Designing a minibinder for an actinomycete oxidase domain protein

The surface this binder covers is a mix of helices, strands and loops, where arginines and a lysine lie among aromatic and aliphatic side chains. It belongs to a pyridoxamine 5'-phosphate oxidase N-terminal domain-containing protein from Actinomycetes.

Target sequence: MPRRDRHRDDEYFALTTFRRDGTPVSTPIWLAPAGGRLYGYTPGRSWKVRRIARDPRVEFAESTFRGVPTGAWRRGEARVLSGAELRVAKRAMTAKYGNRFRWFTIVTLLGRPRRRGGRAVGLELTVNPEERSRET

The binder has 74 residues and three helices, and its starting sequence is: GPSPLEQLAEALDDYFALVREMERRGGDPEAHPDLAEAIEDAADSARDDAGMMPPKYYSHPKFLAMLRILLNLV

Backbone model:
């Protein structure tokens, strides 16, 4: 039998995205699993989305509420989802976080719509195979 | 460990520390684009923390006060 939420240690993740000069920026995020991938939901004009649009490389780890990693970092790529593709992300987020996802969307999308990008996007994370990082 | 309310308060403190640093440098975001980006990242991070807040805190007076601050961030 699969274990139910045994701990809250997979509730939060730290997501690392990269600036143009390669500087890593880590932020806390909710990620929900579906089909072997992880999905997030975020304002479309946030800096993490802008960074991913330029450089899809990401790193992520299970973390505390504030994004302090509690598990191993994994390397992968992120893709920005909009339009019809957003359905997969919203479904995964609803399945994992329930009504807390509704609260999340209200709070994270409130404020100045023009400055904040107005519309949410999804993030789809895939983990890189270990072939490129193999040791000697 | 620190409560989610304490962690949100720390996120806001981090944001305002960056804003004070920008003011110390003359206040012009075009003159300091990396700091301007960091300020927007910190604001976004604080809003995400509030959105990820456990439901038992939704009516807590400290949370509501911080949420009011978040709605006015630039």
């Amino acid at each position: 039998m699969p274990r139910r939420d045994r701990h809250r240690d997979d509730e939060y993740f730290a997501l690392t995205t990269f600036r143009r000069d390669g500087t890593p920026v880590s932020t806390p995020i909710w990620l929900a699993p579906a089909g072997g991938r992880l999905y997030g939901y975020t304002p479309g004009r946030s800096w993490k989305v802008r960074r991913i649009a330029r450089d899809p490389r990401v790193e992520f780890a299970e973390s505390t509420f504030r994004g302090v990693p509690t598990g191993a970092w994994r390397r992968g790529e992120a893709r920005v989802l909009s339009g019809a593709e957003l359905r997969v992300a919203k479904r995964a987020m609803t399945a994992k976080y329930g009504n807390r996802f509704r609260w999340f969307t209200i709070v994270t999308l409130l404020g100045r719509p023009r400055r904040r990008g107005g519309r949410a996007v999804g993030l789809e994370l895939t983990v890189n195979p270990e072939e490129r990082s193999r040791e000697t | 460990g620190p409560s989610p309310l304490e962690q949100l308060a720390e996120a806001l403190d981090d944001y305002f520390a960056l804003v004070r640093e920008m003011e110390r440098r003359g206040g012009d975001p075009e003159a300091h684009p990396d700091l301007a980006e960091a300020i927007e990242d910190a604001a976004d991070s604080a809003r995400d923390d509030a959105g990820m807040m456990p439901p038992k805190y939704y009516s807590h007076p400290k949370f509501l006060a911080m949420l009011r601050i978040l709605l006015n961030l630039v």

All structures and binding effects here are computed rather than measured, and they may be mistaken. Each candidate is made from the current lead and compared with it, beginning with the starting design.

What happens with E37S, which puts a small, neutral serine in the binder's second helix?

Prediction: Computed binding goes down sharply. E37 rests against the target's R19 and W47 and forms salt bridges with R19 and R51, whereas the serine candidate cannot be placed reliably on the target. Serine probably lacks both the charge and the reach to engage those arginines.

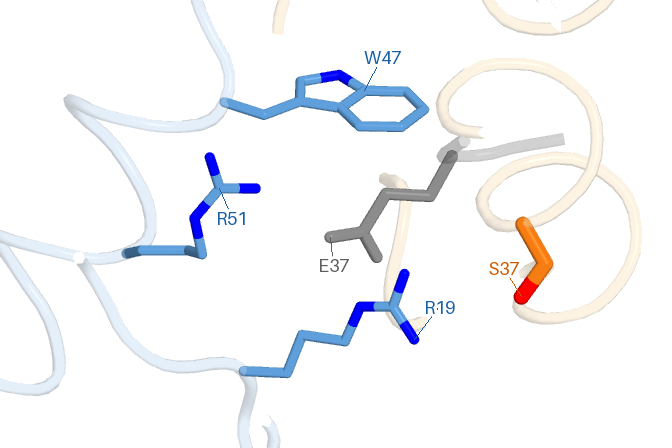
E37S beside target R19, W47 and R51, with the old side chain in gray, the new one in orange and target residues in blue. These views use one predicted model apiece and draw its polar contacts as dashes; the description keeps to bonds found in a majority of the models.

Does D13E, which lengthens an acid in the binder's first helix by one carbon, make a difference?

Prediction: This candidate is a far poorer predicted binder. D13 has no consistent contact with the target, yet with glutamate there no dependable binding arrangement emerges. The contacts do not explain the loss.

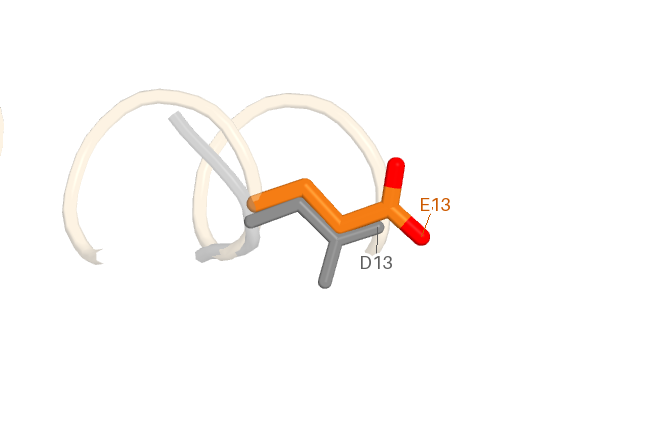
D13E, with the candidate overlaid on the earlier design's pose and no target residue near enough to draw.

What about Y58F, which removes a hydroxyl from the loop between the binder's second and third helices?

Prediction: The mutation is predicted to impair binding severely. Y58 lies against the target's W103, and although phenylalanine keeps the ring, the candidate's position on the target becomes uncertain. The hydroxyl may help organize the loop, but no specific contact establishes that.

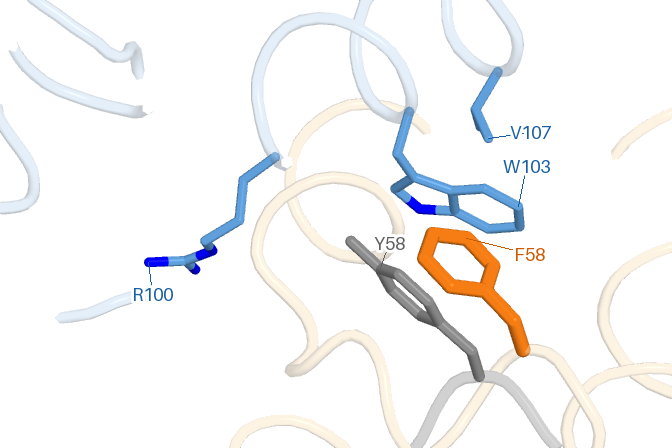
Y58F overlaid on the earlier design's pose, near target R100, W103 and V107.

In the same binder loop, how does M53V fare, trading a flexible side chain for a short, branched one?

Prediction: Predicted affinity decreases greatly. M53 only grazes the target's F65 and R100; V53 has no lasting contact, and the binder sits differently. Such light contacts hardly account for the loss, so perhaps the loop's shape depends on methionine.

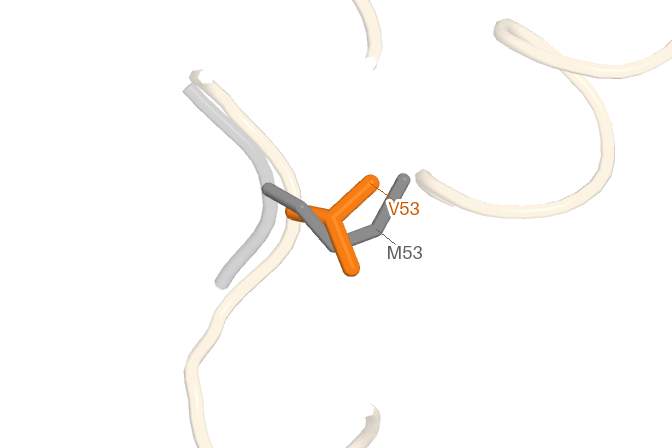
M53V, with the old binder overlaid on the new pose and no target residue near enough to draw.

What follows from R47H, which replaces an arginine in the binder's second helix with histidine?

Prediction: Computed binding is about the same. The arginine brushes the target's V107 and T108, while the histidine settles against T108 and G111. The changed packing brings no clear advantage, and the current lead keeps R47.

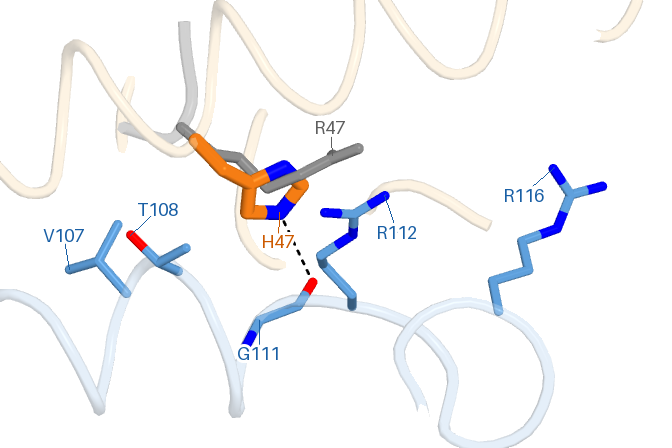
R47H with target V107, T108, G111, R112 and R116.

Suppose a small residue in the binder's second helix becomes a large aromatic one. What does A38Y do?

Prediction: The candidate is far inferior by the computed score. A38 sits just within reach of the target's R19, and with tyrosine the complex has no well-defined arrangement. The ring may crowd R19, which is also a partner of the neighboring binder residue E37.

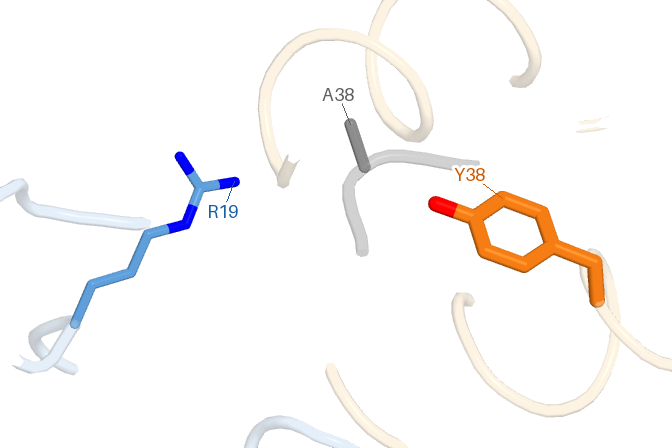
A38Y overlaid on the earlier design's pose, beside target R19.

Back in the binder's loop, what is the effect of Y58N, a small polar amide in place of tyrosine?

Prediction: Predicted affinity decreases. The contact with the target's W103 disappears, N58 finds no regular partner, and the binder shifts to another pose. Since neither phenylalanine nor asparagine substitutes well, this position seems to use both the ring and the hydroxyl of tyrosine.

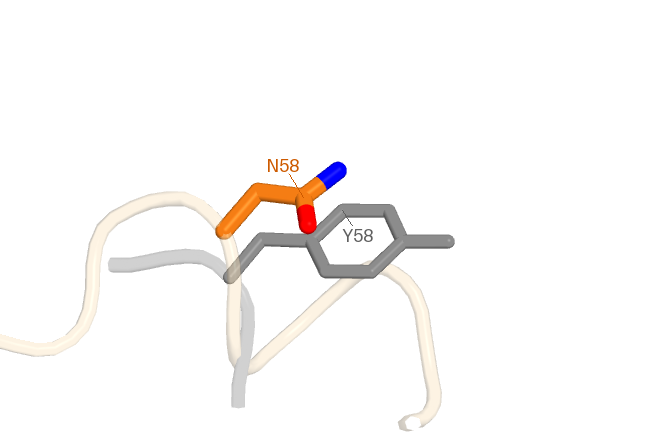
Y58N, with the old binder overlaid on the new pose and no target residue near enough to draw.

How does the binder respond to E37W, which brings a broad indole ring to its second helix?

Prediction: It becomes a much poorer predicted binder. Glutamate touches the target's W47 and pairs with R19 and R51, but the tryptophan candidate has no convincing placement. An indole can stack on arginines or other rings, yet here that apparently cannot replace a negative charge.

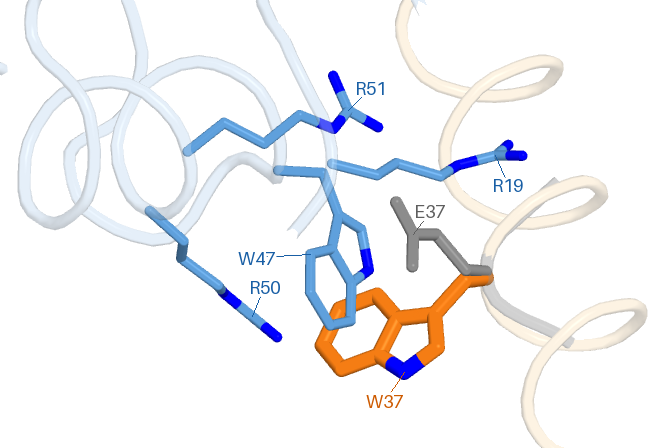
E37W overlaid on the earlier design's pose, among target R19, W47, R50 and R51.

And E37K, which keeps a long, flexible chain at that binder position while reversing its charge?

Prediction: Computed binding goes down steeply, and no trustworthy pose remains. Lysine would put a positive charge where glutamate bridges the target's R19 and R51, likely turning attraction into repulsion.

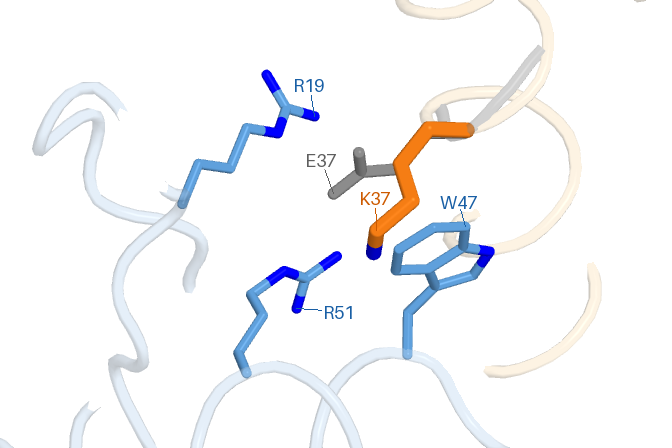
E37K overlaid on the earlier design's pose, with target R19, W47 and R51.

One turn along the same binder helix, what comes of D41Q, an acid exchanged for a longer, neutral amide?

Prediction: This is predicted to impair binding greatly. D41 makes a salt bridge with the target's R51, and with glutamine it is unclear where the binder sits. An amide can still form hydrogen bonds, so the missing charge is a plausible cause, though the added length may also matter.

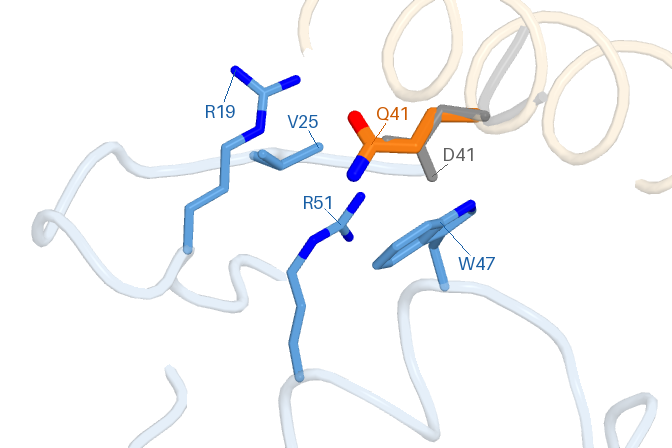
D41Q overlaid on the earlier design's pose, near target R19, V25, W47 and R51.

Farther along the binder's second helix, what comes of D48M, an acid exchanged for a longer, nonpolar chain?

Prediction: Predicted affinity increases greatly. D48 forms a salt bridge with the target's K48, whereas M48 nestles against the target's I29 and F104. Elsewhere, binder S45 now meets target P28, binder R47 hydrogen-bonds to the backbone of target L110, and binder D49 reaches target R66. Covering a hydrophobic patch appears to be worth more than the ion pair, and may seat the whole helix more closely. This candidate becomes the current lead, and D48M is carried forward.

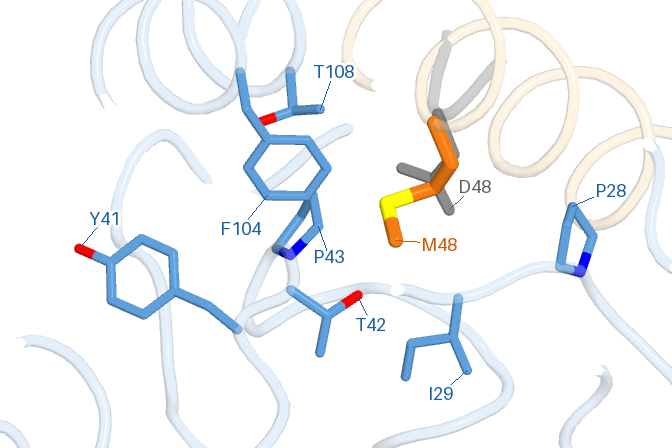
D48M with target P28, I29, Y41, T42, P43, F104 and T108.

What does L8M do, swapping one nonpolar side chain for another in the binder's first helix?

Prediction: The result is a poorer predicted binder. L8 skims the target's F65, and M8 makes no persistent contact. Binder P2 gains contact with target R66, binder Q7 a hydrogen bond to the F65 backbone, and binder D41 a salt bridge to target R19. However, R66 loses its salt bridge with binder D14 and its contact with binder D49, and binder S45 leaves target P28. Leucine may act indirectly, by positioning the helices.

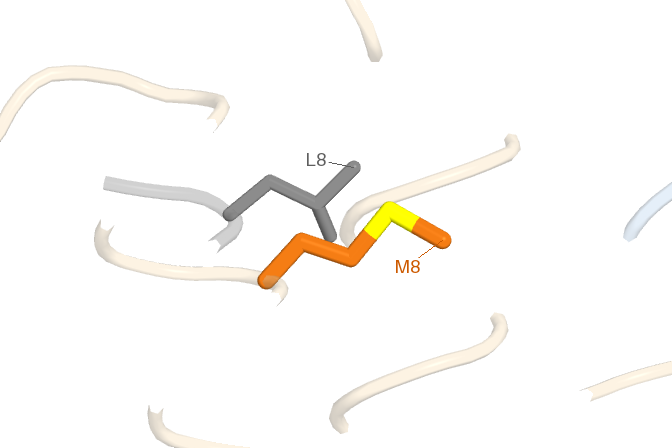
L8M, with no target residue near enough to draw.

What if the binder takes M48E, placing an acid of roughly methionine's length in its second helix?

Prediction: Computed binding goes down. M48 lies against the target's I29 and F104; E48 keeps F104, touches T108, hydrogen-bonds to T42 and pairs with the target's K48. The I29 contact is gone, as are those that binder S45, R47 and D49 gain with D48M. Both acids trail methionine here, suggesting that polar partners do not repay the cost of drawing a charge out of water.

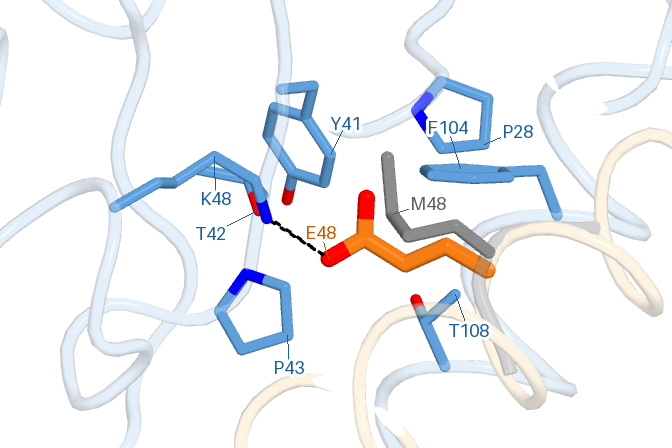
M48E with target P28, Y41, T42, P43, K48, F104 and T108.

How does M53Y, an aromatic ring in the binder's loop, compare with the current lead?

Prediction: It is far inferior by the computed score. In the current lead M53 rests on the target's F65, and Y53 does too. But binder Q7 loses its contact with F65 and trades its hydrogen bond to the backbone of target R66 for another to that residue, while binder D14 loses its salt bridge there. New contacts from binder E40 to target R50 and binder M48 to target T108 evidently do not compensate. Taken with valine, this suggests a site suited to a flexible, unbranched chain.

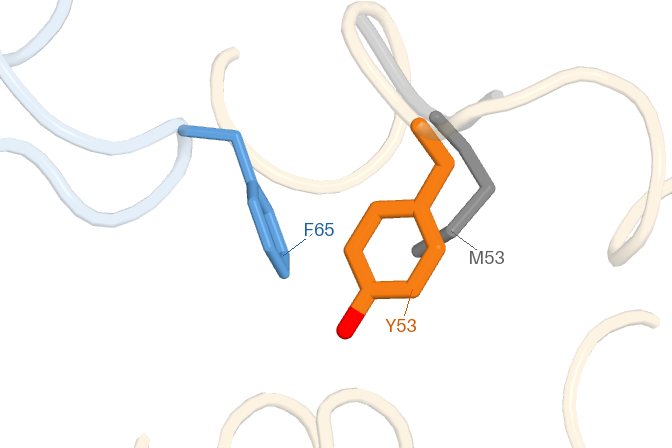
M53Y beside target F65.

With M48 in place, what is the effect of E37R in the binder's second helix?

Prediction: Predicted affinity decreases sharply. Glutamate's contacts with the target's R19, W47 and R51 vanish, and R37 holds on to nothing consistently. Binder D14, S45 and R47 also lose their respective links to target R66, P28 and L110. Serine, tryptophan, lysine and arginine all remove the negative charge, the simplest explanation for their shared outcome.

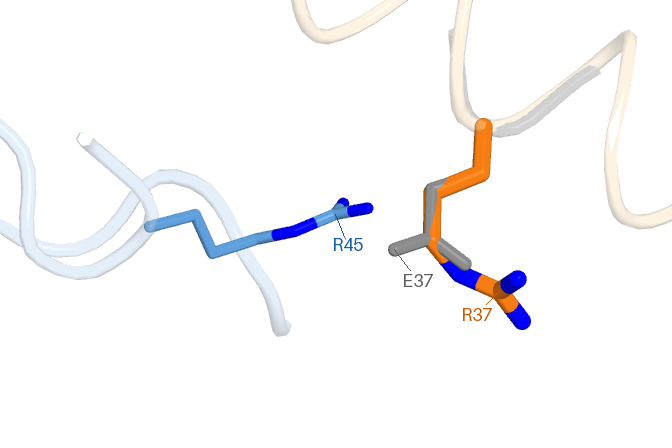
E37R, with the old binder overlaid on the new pose and target R45 drawn.

In the binder's third helix, what happens when F63W enlarges an aromatic ring?

Prediction: The mutation is predicted to impair binding. F63 sits against the target's W103, whereas W63 makes only glancing contact with V107. Binder D41 gains a salt bridge to target R19, but binder R47 loses its hydrogen bond to the backbone of target L110. The larger ring probably fits less well beside W103.

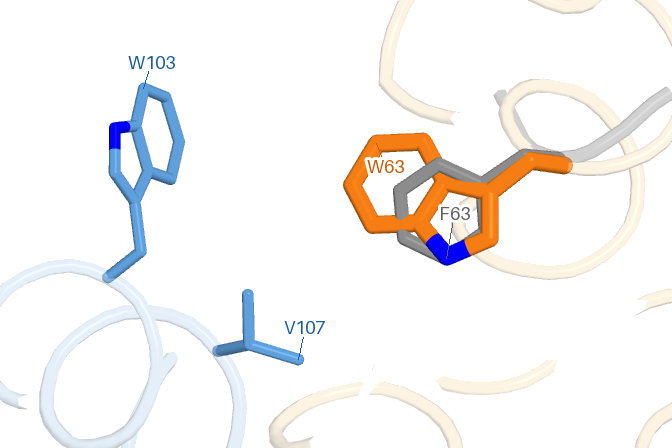
F63W with target W103 and V107.

What does D49M do, replacing an acid with methionine near the end of the binder's second helix?

Prediction: Computed binding goes up. D49 already touches the target's F65 and R66, and M49 keeps both while also reaching P28. A longer nonpolar chain plausibly suits the proline and phenylalanine rings, and the aspartate has no salt bridge to give up. D49M is kept in the current lead.

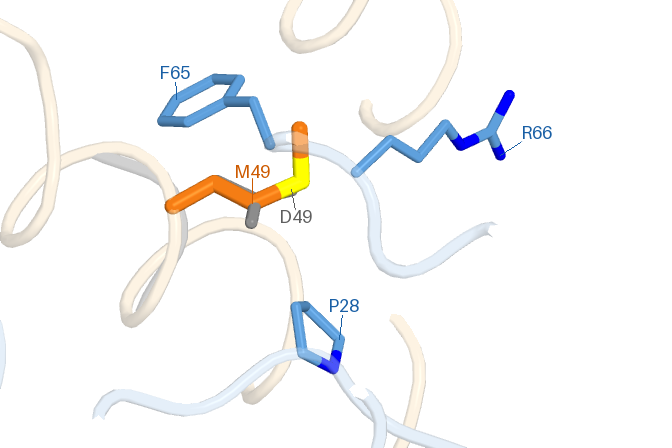
D49M with target P28, F65 and R66.

The best design overall is D48M+D49M, a far better predicted binder than the start, with a confidently modelled interface. Its sequence is: GPSPLEQLAEALDDYFALVREMERRGGDPEAHPDLAEAIEDAADSARMMAGMMPPKYYSHPKFLAMLRILLNLV

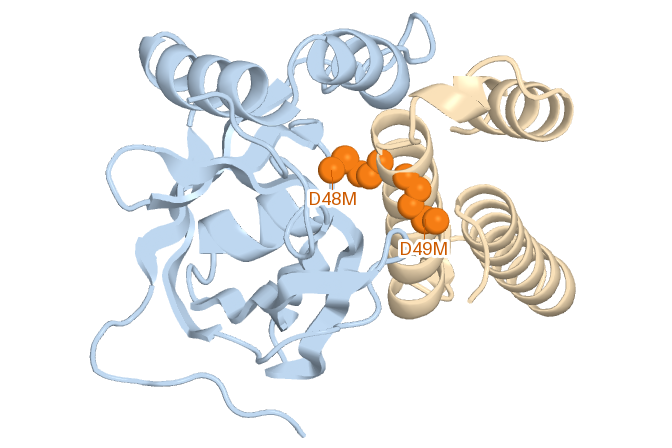
The whole final complex, with the target in pale blue, the binder in pale orange and the side chains of D48M+D49M as orange spheres.

So what does this target want from a binder? The predictions favor a second helix that is acidic along one stretch and nonpolar along the next. Binder E37 and D41 supply negative charge to the patch formed by target R19 and R51. Methionines at binder positions 48 and 49 cover target I29 and F104, and P28 and F65, respectively. Nearby, binder M52 lies among target Y12, P28, I29, W30 and F104, although no candidate tests its importance.

Around that helix, the predictions favor keeping binder Y58 and F63 against target W103, and the flexible M53 against target F65. They also favor leaving L8 and D13 in the first helix, whose Q7, E10 and D14 engage target R66. Binder position 47 accepts histidine as well as arginine, at least in the starting design.

The changes predicted to be worth avoiding are removing or reversing the charge at binder position 37, neutralizing 41, placing a bulky ring at 38, leaving an acid at 48, and putting a branched or aromatic side chain at 53. Even modest swaps such as D13E and Y58F can carry a large computed cost, and a salt bridge alone, as position 48 shows, does not make a residue the favored choice.